# Side-chain preferences of a minibinder against a GNAT family N-acetyltransferase

The starting design is a 69-residue helical minibinder that lays its third helix across a largely helical face of the target, a GNAT family N-acetyltransferase. All structures and binding outcomes here come from prediction, and none has been measured.

Target sequence: MADWNLRPASLTDIEPVAELRAVVMRPDLERLGRYDPHRVRQRLRDSFDPAHAWIIEVSGTFAGCVALRPSPDAHWLEHFFLTPELQGTGIGTAVLRDLLDRCDRDGVPVRLNVLQGSPARRLYERLGFRLETEDAVDVFMVRGPAPGRRGRWPAPSRAISRTPTPAERRP

Starting design: SLEEIFANAKDEKTFEKLIEIIKAADGGEQDKILLSFNIFINNNPELTEEEKKLYEEKAKVLLKIVKSQ

This is the structural model for those sequences.
């Protein structure tokens, strides 16, 4: 596997990440009839908080990003994108396992959403996420310690932005 | 190559060539070219902060073209 690392994100990363969002999400958004070249970028700028995010680097080169936004009841996995050239290489799975292992050690569940029909759903299911709820556009998923009290977690605050990626779907 | 064009994009004629390449591409390829340009700006250790600002302004010009499709 190529050597990868996480570095803290900074304000200078916002524009590369916004462009990455456009590339990664375009196929899913077009399939849903929701692709807008301005909106896809602007939603990233409006919601990306470098204080909760890392840049994924491979051999010192920008390769992607991932965020864990704290909330009272969970961490929200957001803005997980990998450049197309690195999708299907196992790097995205390795990054997610590292972050999820940290959340498991802290006893904190993790939530996310994916677009309906997104291939990334299978990756998240393999990592232990399960369906929590869904609507016409989004599938909301949760992972964490088995909740010994009836298998439920308190509902999160309304999420602003989530962008799963199909980074680990390629054989 | 696009990387060679990016490296010389401070030159006005080279930047005009980059604009023509983006205008000729379809929307998916436009997005990928713009992503690659932003990665070049972010990852190039030879750029000074002033050069990064210049390239960021050029990236804004390219973005306007991509948004106007």
């Amino acid at each position: 596997m190529a050597d990868w690392n996480l570095r803290p994100a900074s304000l200078t990363d916002i524009e590369p990440v916004a462009e990455l969002r456009a590339v990664v999400m375009r196929p899913d958004l077009e399939r849903l009839g929701r692709y807008d070249p301005h909106r896809v970028r602007q939603r990233l700028r409006d919601s990306f908080d470098p204080a909760h995010a890392w840049i994924i680097e491979v051999s010192g080169t920008f390769a992607g990003c991932v965020a864990l936004r704290p909330s009272p009841d969970a961490h929200w996995l957001e803005h997980f994108f990998l450049t197309p050239e690195l999708q299907g290489t196992g790097i995205g799975t390795a990054v997610l396992r590292d972050l999820l292992d940290r959340c498991d050690r802290d006893g904190v569940p993790v939530r996310l959403n994916v677009l309906q029909g997104s291939p990334a759903r299978r990756l998240y299911e393999r990592l232990g996420f399960r369906l929590e709820t869904e609507d016409a556009v989004d599938v909301f998923m949760v992972r964490g310690p088995a909740p010994g009290r009836r298998g439920r977690w308190p509902a999160p605050s309304r999420a602003i932005s989530r962008t799963p990626t199909p980074a680990e779907r390629r054989p | 190559s696009l990387e060679e064009i990016f490296a010389n994009a401070k030159d006005e004629k080279t930047f005009e060539k980059l604009i023509e390449i983006i205008k000729a591409a379809d929307g998916g390829e436009q997005d990928k070219i713009l992503l690659s340009f932003n990665i070049f700006i972010n990852n190039n250790p030879e750029l000074t902060e002033e050069e990064k600002k210049l390239y960021e302004e050029k990236a804004k010009v390219l973005l306007k073209i991509v948004k106007s499709q």

Early in helix 3, binder D31 pairs with target R26 and R41. In the middle, binder L34, L35 and N38 cover the target helix that carries P16, E19, L20 and V23. Farther along, binder I39 and N43 meet target F62, and binder N42 reaches target D13. From helix 4, binder L63 and K67 touch target R41 and H38, respectively.

Each design is made from, and compared with, the best design so far, called the parent. Edits are always to the binder, and target residues are identified as such.

## 1. L35→I

L35 rests against target E19, L20 and V23. With isoleucine, predicted binding is weaker, and the binder cannot be placed reliably. Since the two side chains are equal in size, branching next to the backbone may fit this surface less well.

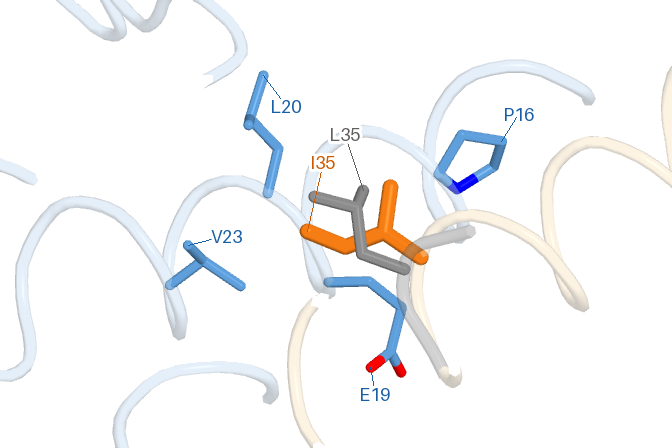
L35→I beside target E19, L20 and V23, with the old side chain gray, the new one orange and target residues blue. Throughout, dashed lines are the polar contacts of just the one model drawn; only those that persist from model to model count as bonds in the text.

## 2. I39→K

I39 lies against the ring of target F62. The edit to lysine is expected to hurt, and no dependable complex emerges. A charged side chain is probably a poor substitute for a compact hydrophobic one here.

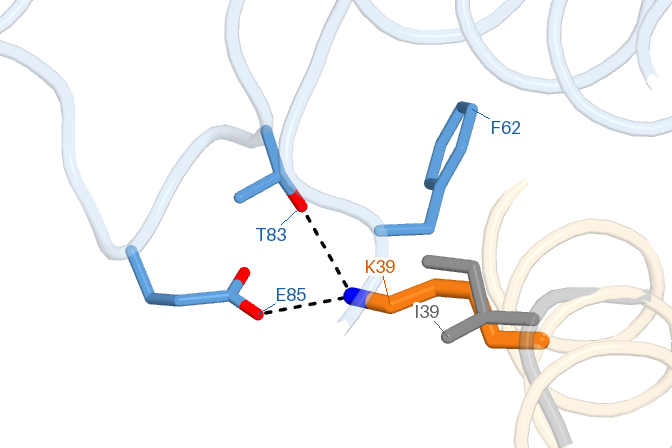
I39→K near target F62, T83 and E85.

## 3. D31→E, L35→T and N43→L

D31 forms salt bridges with target R26 and R41 and a hydrogen bond with target Y35. L35 covers target E19, L20 and V23, while N43 touches target T61 and F62. Computed binding goes down, and the pose is uncertain. Threonine may give up useful nonpolar contact, but the edits cannot be separated.

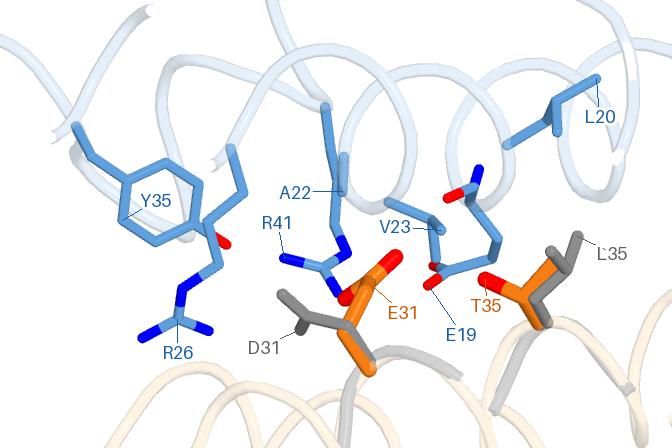
D31→E and L35→T, overlaid on the parent's pose, with target L20, V23, R26 and R41.

## 4. L34→K

L34 leans on target E19, an acid with which lysine could in principle pair. The predicted effect is negative, with no well-defined placement. Leucine's packing, or its support of the binder's fold, may be worth more than an exposed charge pair.

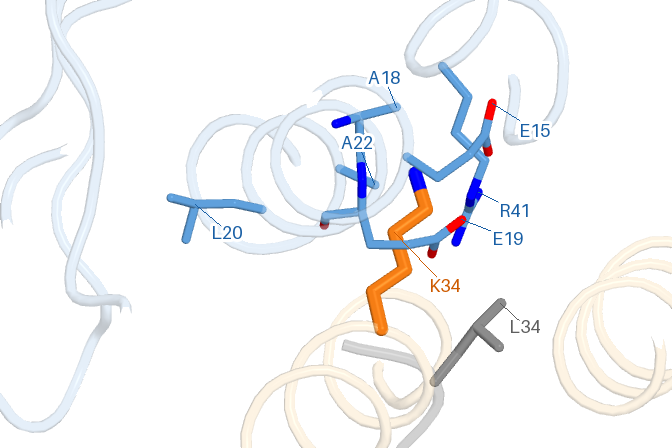
L34→K, overlaid on the parent's pose, near target E15, E19 and A22.

## 5. L35→F

Phenylalanine replaces the leucine facing target E19, L20 and V23. Predicted binding is weaker and the arrangement is unresolved. Together with design 1, this suggests that the site selects for leucine's shape as well as its hydrophobicity.

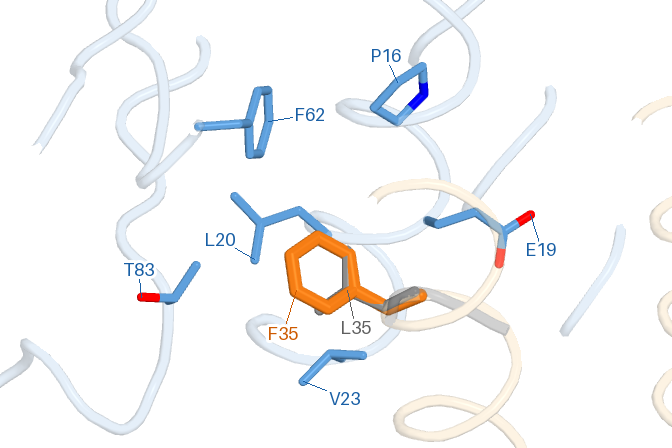
L35→F among target L20, V23 and F62.

## 6. D31→M

Methionine replaces the aspartate that links target R26, R41 and Y35. Computed binding goes down, and no trustworthy pose remains. The likely cause is loss of the carboxylate, since a neutral side chain cannot form salt bridges with arginine.

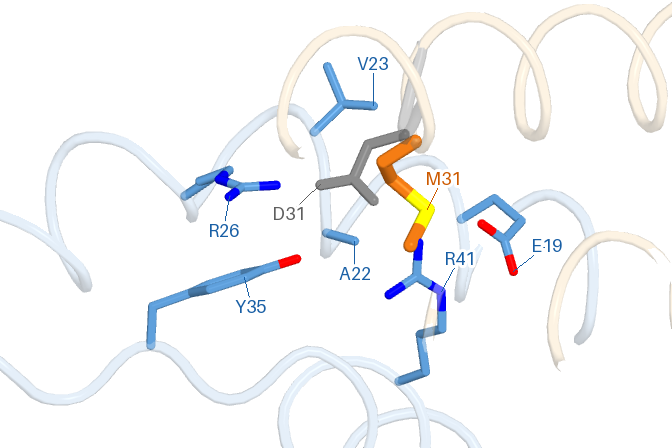
D31→M, overlaid on the parent's pose, with target R26, Y35 and R41.

## 7. N38→R

N38 sits over target P16 and E19. Arginine here is expected to hurt, despite the acidic surroundings. Its contacts cannot be read with confidence, but it may be too bulky where the two helices approach each other.

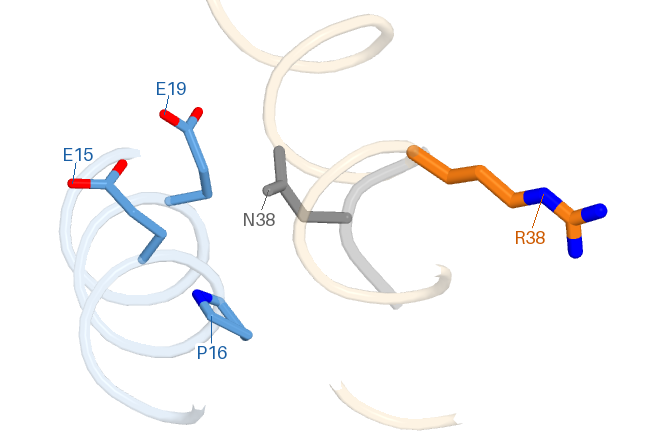
N38→R beside target E15, P16 and E19.

## 8. N42→Y

N42 hydrogen-bonds to target D13 and touches target P16. With tyrosine, predicted binding is much stronger, and this design becomes the parent.

The binder shifts, with Y42 lying against target E15 and P16. D31 now touches target V23, L63 meets target H38, and V66 reaches target P37, while N43 leaves target T61 and K67 leaves target H38. An aromatic ring against proline plausibly outweighs the lost hydrogen bond, although the shift may also contribute.

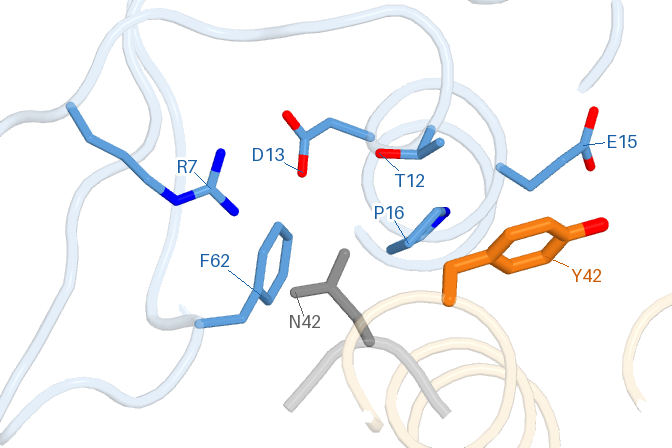
N42→Y with target D13, E15 and P16.

## 9. N38→M, E56→Q and K58→Q

In the new parent, N38 touches target E19, whereas E56 and K58 in helix 4 have no lasting target contact. Computed binding goes down sharply. M38 spreads over target E15, P16 and E19, Y42 loses target E15, and the contacts of helix 4 rearrange. Methionine may compete with the tyrosine for space, though removing the two charges could also matter.

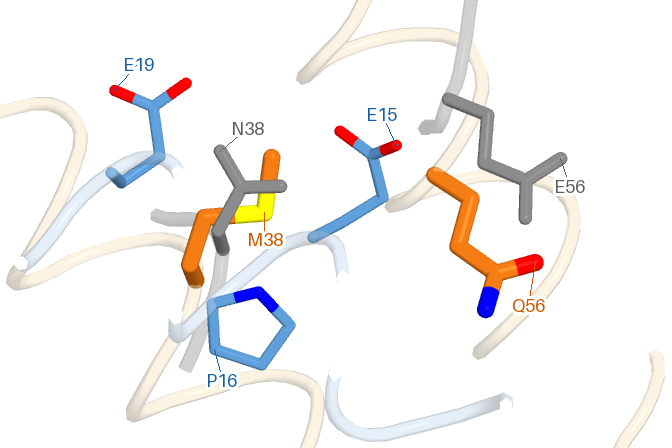
N38→M and E56→Q, with target E15, P16 and E19.

## 10. G27→V, K32→I and Y42→S

G27 makes a backbone hydrogen bond to target R26, K32 touches target V23 and P84, and Y42 covers target E15 and P16. The predicted effect is strongly negative, and the binder finds no convincing position. Losing the ring is a likely contributor, given design 8, but the other edits are not tested alone.

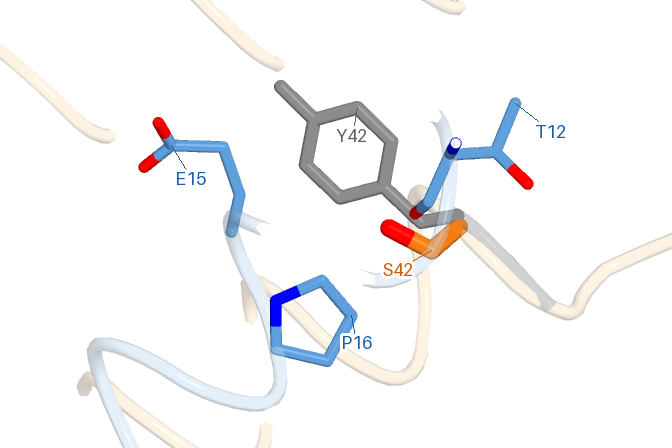
Y42→S, overlaid on the parent's pose, near target T12, E15 and P16.

## 11. K67→E

K67, near the end of helix 4, has a backbone hydrogen bond to target R26 in the parent. With glutamate, computed binding goes up, and the edit is carried forward.

E67 hydrogen-bonds to target H38 and lies against both it and target R41. An acid probably suits this basic patch, which includes target R45, better than lysine does. The gain comes even though Y42, L63 and V66 lose their respective contacts with target E15, H38 and P37.

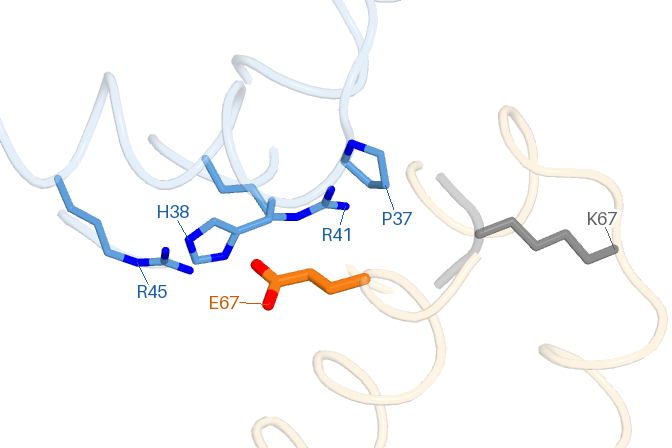
K67→E, with the old binder overlaid on the new pose, beside target H38, R41 and R45.

## 12. D31→E, N38→L and Y42→Q

D31 engages target V23, R26, Y35 and R41, N38 touches target P16 and E19, and Y42 rests on target P16. Predicted binding is much weaker. E31 keeps the polar links but trades target V23 for A22, and L38 keeps the same partners. Q42 hydrogen-bonds to target D13 and leaves the proline. Loss of the ring is again a plausible cause, though it is not isolated.

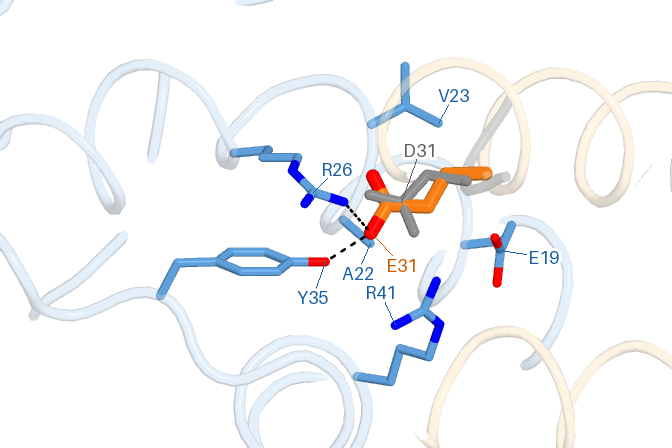
D31→E among target A22, R26, Y35 and R41.

## 13. L35→I, Y42→K and N43→W

L35 contacts target E19, L20 and V23, Y42 contacts target P16, and N43 contacts target F62. The combination is expected to hurt greatly, and it yields no reliable structure of the complex. Isoleucine is already unfavorable alone, and removing the tyrosine or adding a bulky tryptophan may compound the loss.

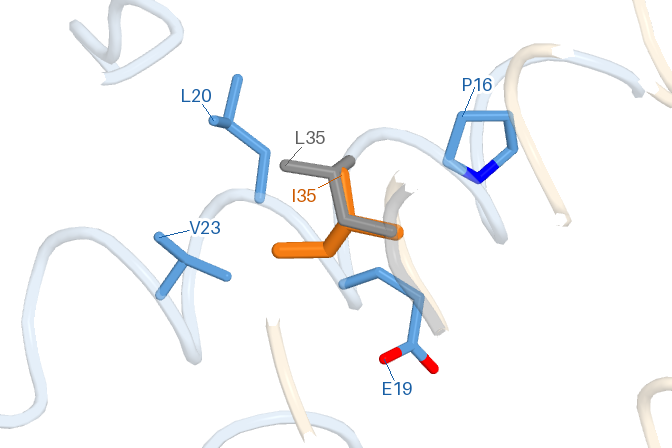
L35→I, overlaid on the parent's pose, with target E19, L20 and V23.

## 14. D31→E

This edit alone lengthens the acid that meets target V23, R26, Y35 and R41. Computed binding goes down. E31 retains the salt bridges and the hydrogen bond but no longer touches target V23. Charge seems to be only part of the requirement, with the shorter aspartate perhaps allowing a closer fit.

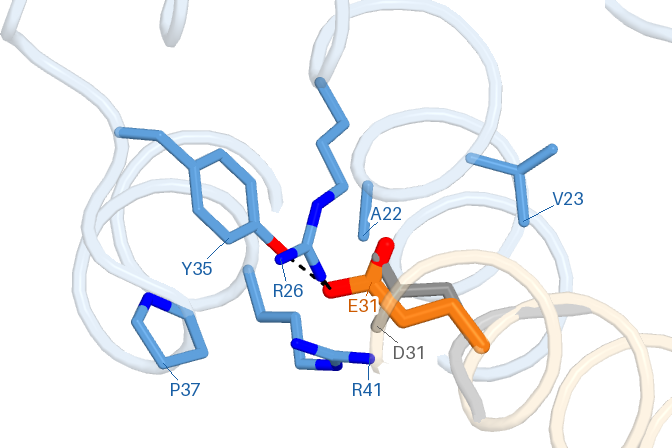
D31→E beside target V23, R26, Y35 and R41.

## 15. L34→P

L34 touches target E19 from the middle of helix 3. With proline, the predicted effect is strongly negative and the docking is uncertain. Proline lacks the backbone hydrogen-bond donor a helix needs, so it probably distorts the main binding element.

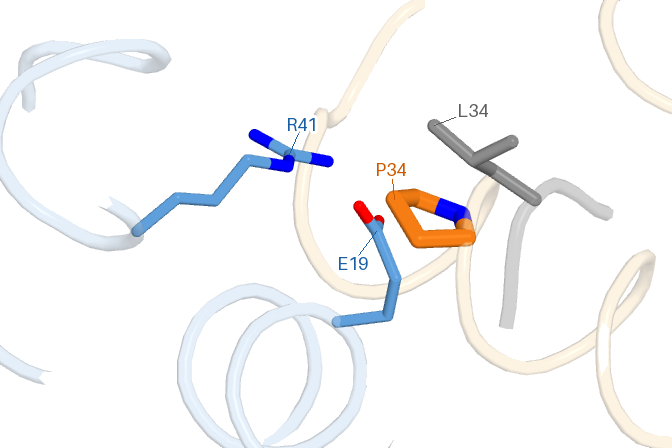
L34→P, overlaid on the parent's pose, near target E19 and R41.

## 16. N43→V

N43 lies against target F62 at the end of helix 3. Valine makes predicted binding much weaker. V43 only grazes target F62, and D31 loses target V23. The branched, nonpolar side chain may lack both the reach and the hydrogen-bonding ability that suit this target strand.

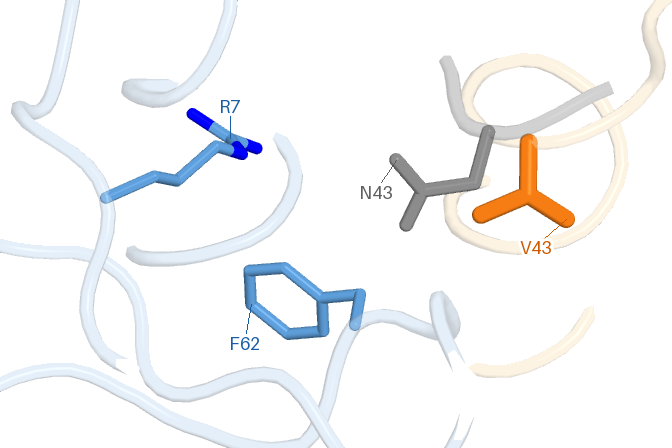
N43→V with target R7 and F62.

## 17. L63→Q

L63 in helix 4 rests against target R41. Glutamine is expected to hurt. Q63 forms hydrogen bonds to target E15 and R45, but E67 comes close to the like-charged target E19, and D31 loses target V23. Exposed hydrogen bonds, which compete with water, may not repay the lost packing and added repulsion.

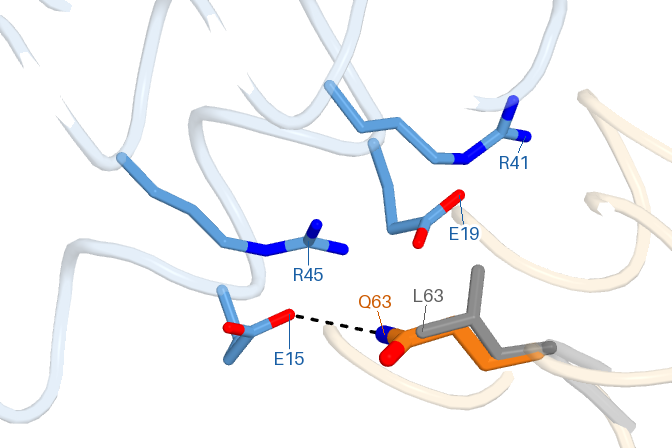
L63→Q among target E15, E19, R41 and R45.

## 18. G28→E, I39→L and E46→K

G28 makes only glancing contact with target R26, I39 touches target F62, and E46 sits in a loop with no persistent target partner. Predicted binding is stronger, and all three edits pass into the parent.

E28 lies against target R26, and L39 keeps target F62. Y42 now hydrogen-bonds to target R7 and D13 and rests against the latter, while D31 loses target V23. An acid beside the arginine and a better-seated tyrosine could each help, but no single edit can be credited.

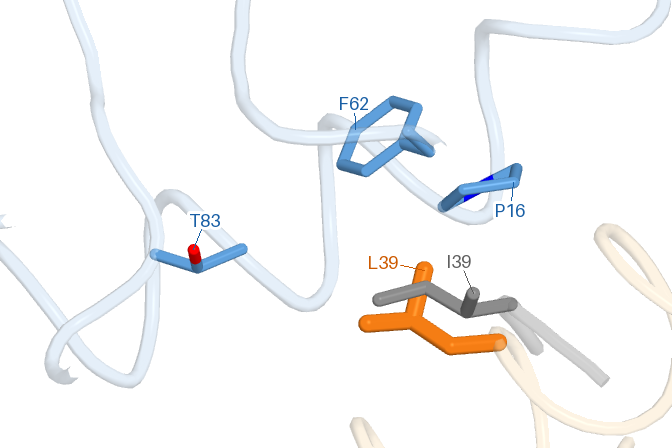
I39→L beside target P16, F62 and T83.

## 19. L39→Y

L39 sits against target F62. With tyrosine, computed binding goes down steeply. Y39 keeps that contact and adds packing and a hydrogen bond with target T83. However, Y42 loses its hydrogen bonds to target R7 and D13, and N38 leaves target E19. The larger ring probably displaces helix 3, at a cost that a new salt bridge between E67 and target R45 does not offset.

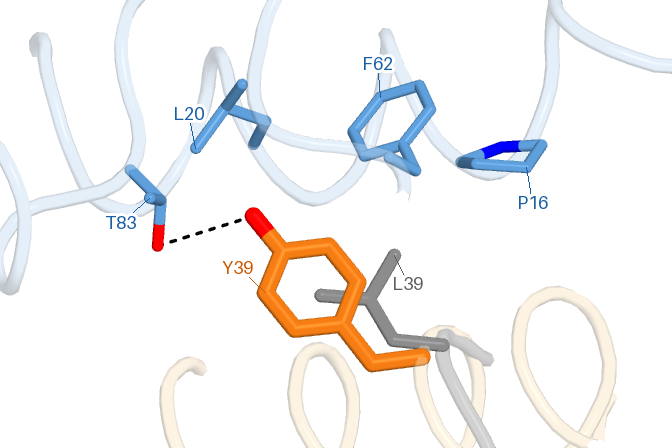
L39→Y among target P16, L20, F62 and T83.

## The best design and what the target favors

Design 18 is the best overall, with predicted binding much stronger than at the start and a confidently modelled interface. It carries G28→E, I39→L, N42→Y, E46→K and K67→E.

Final design: SLEEIFANAKDEKTFEKLIEIIKAADGEEQDKILLSFNLFIYNNPKLTEEEKKLYEEKAKVLLKIVESQ

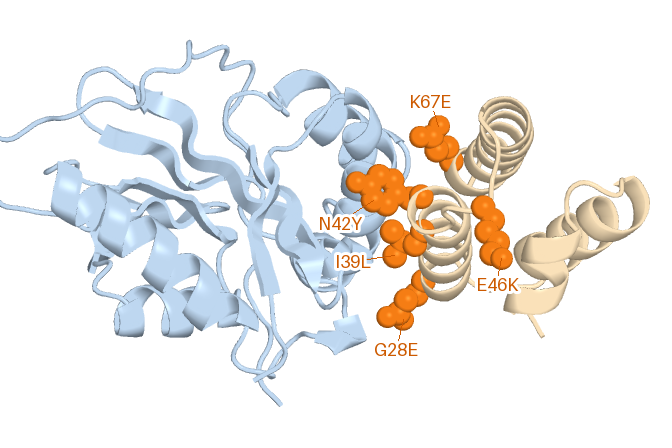
The whole final complex, with the target pale blue, the binder pale orange and side chains that differ from the start as orange spheres.

The predictions favor a binding helix with an acidic start, a closely fitted nonpolar middle and an aromatic residue near its end. Tyrosine at binder position 42 gives the largest gain, and in the final model it lies against target D13, P16 and F62 while hydrogen-bonding to target R7 and D13. At position 31, aspartate suits target R26, R41 and Y35 better than glutamate or methionine does.

Between these anchors, the predictions favor leucine at binder positions 34 and 35, over target E19, L20 and V23, and leucine or isoleucine at 39, against target F62. Asparagine remains the best residue tried at 38 and 43, the latter hydrogen-bonding to the backbone of target F62 in the final model. On helix 4, leucine at 63 and glutamate at 67 suit the patch around target H38 and R41.

The predictions disfavor proline within helix 3, positive charge at binder positions 34, 38 or 39, aromatic rings at 35 or 39, and branching next to the backbone at 35 or 43. Extra contacts at one position appear to be worth little if they unseat the residues that carry the rest of the interface.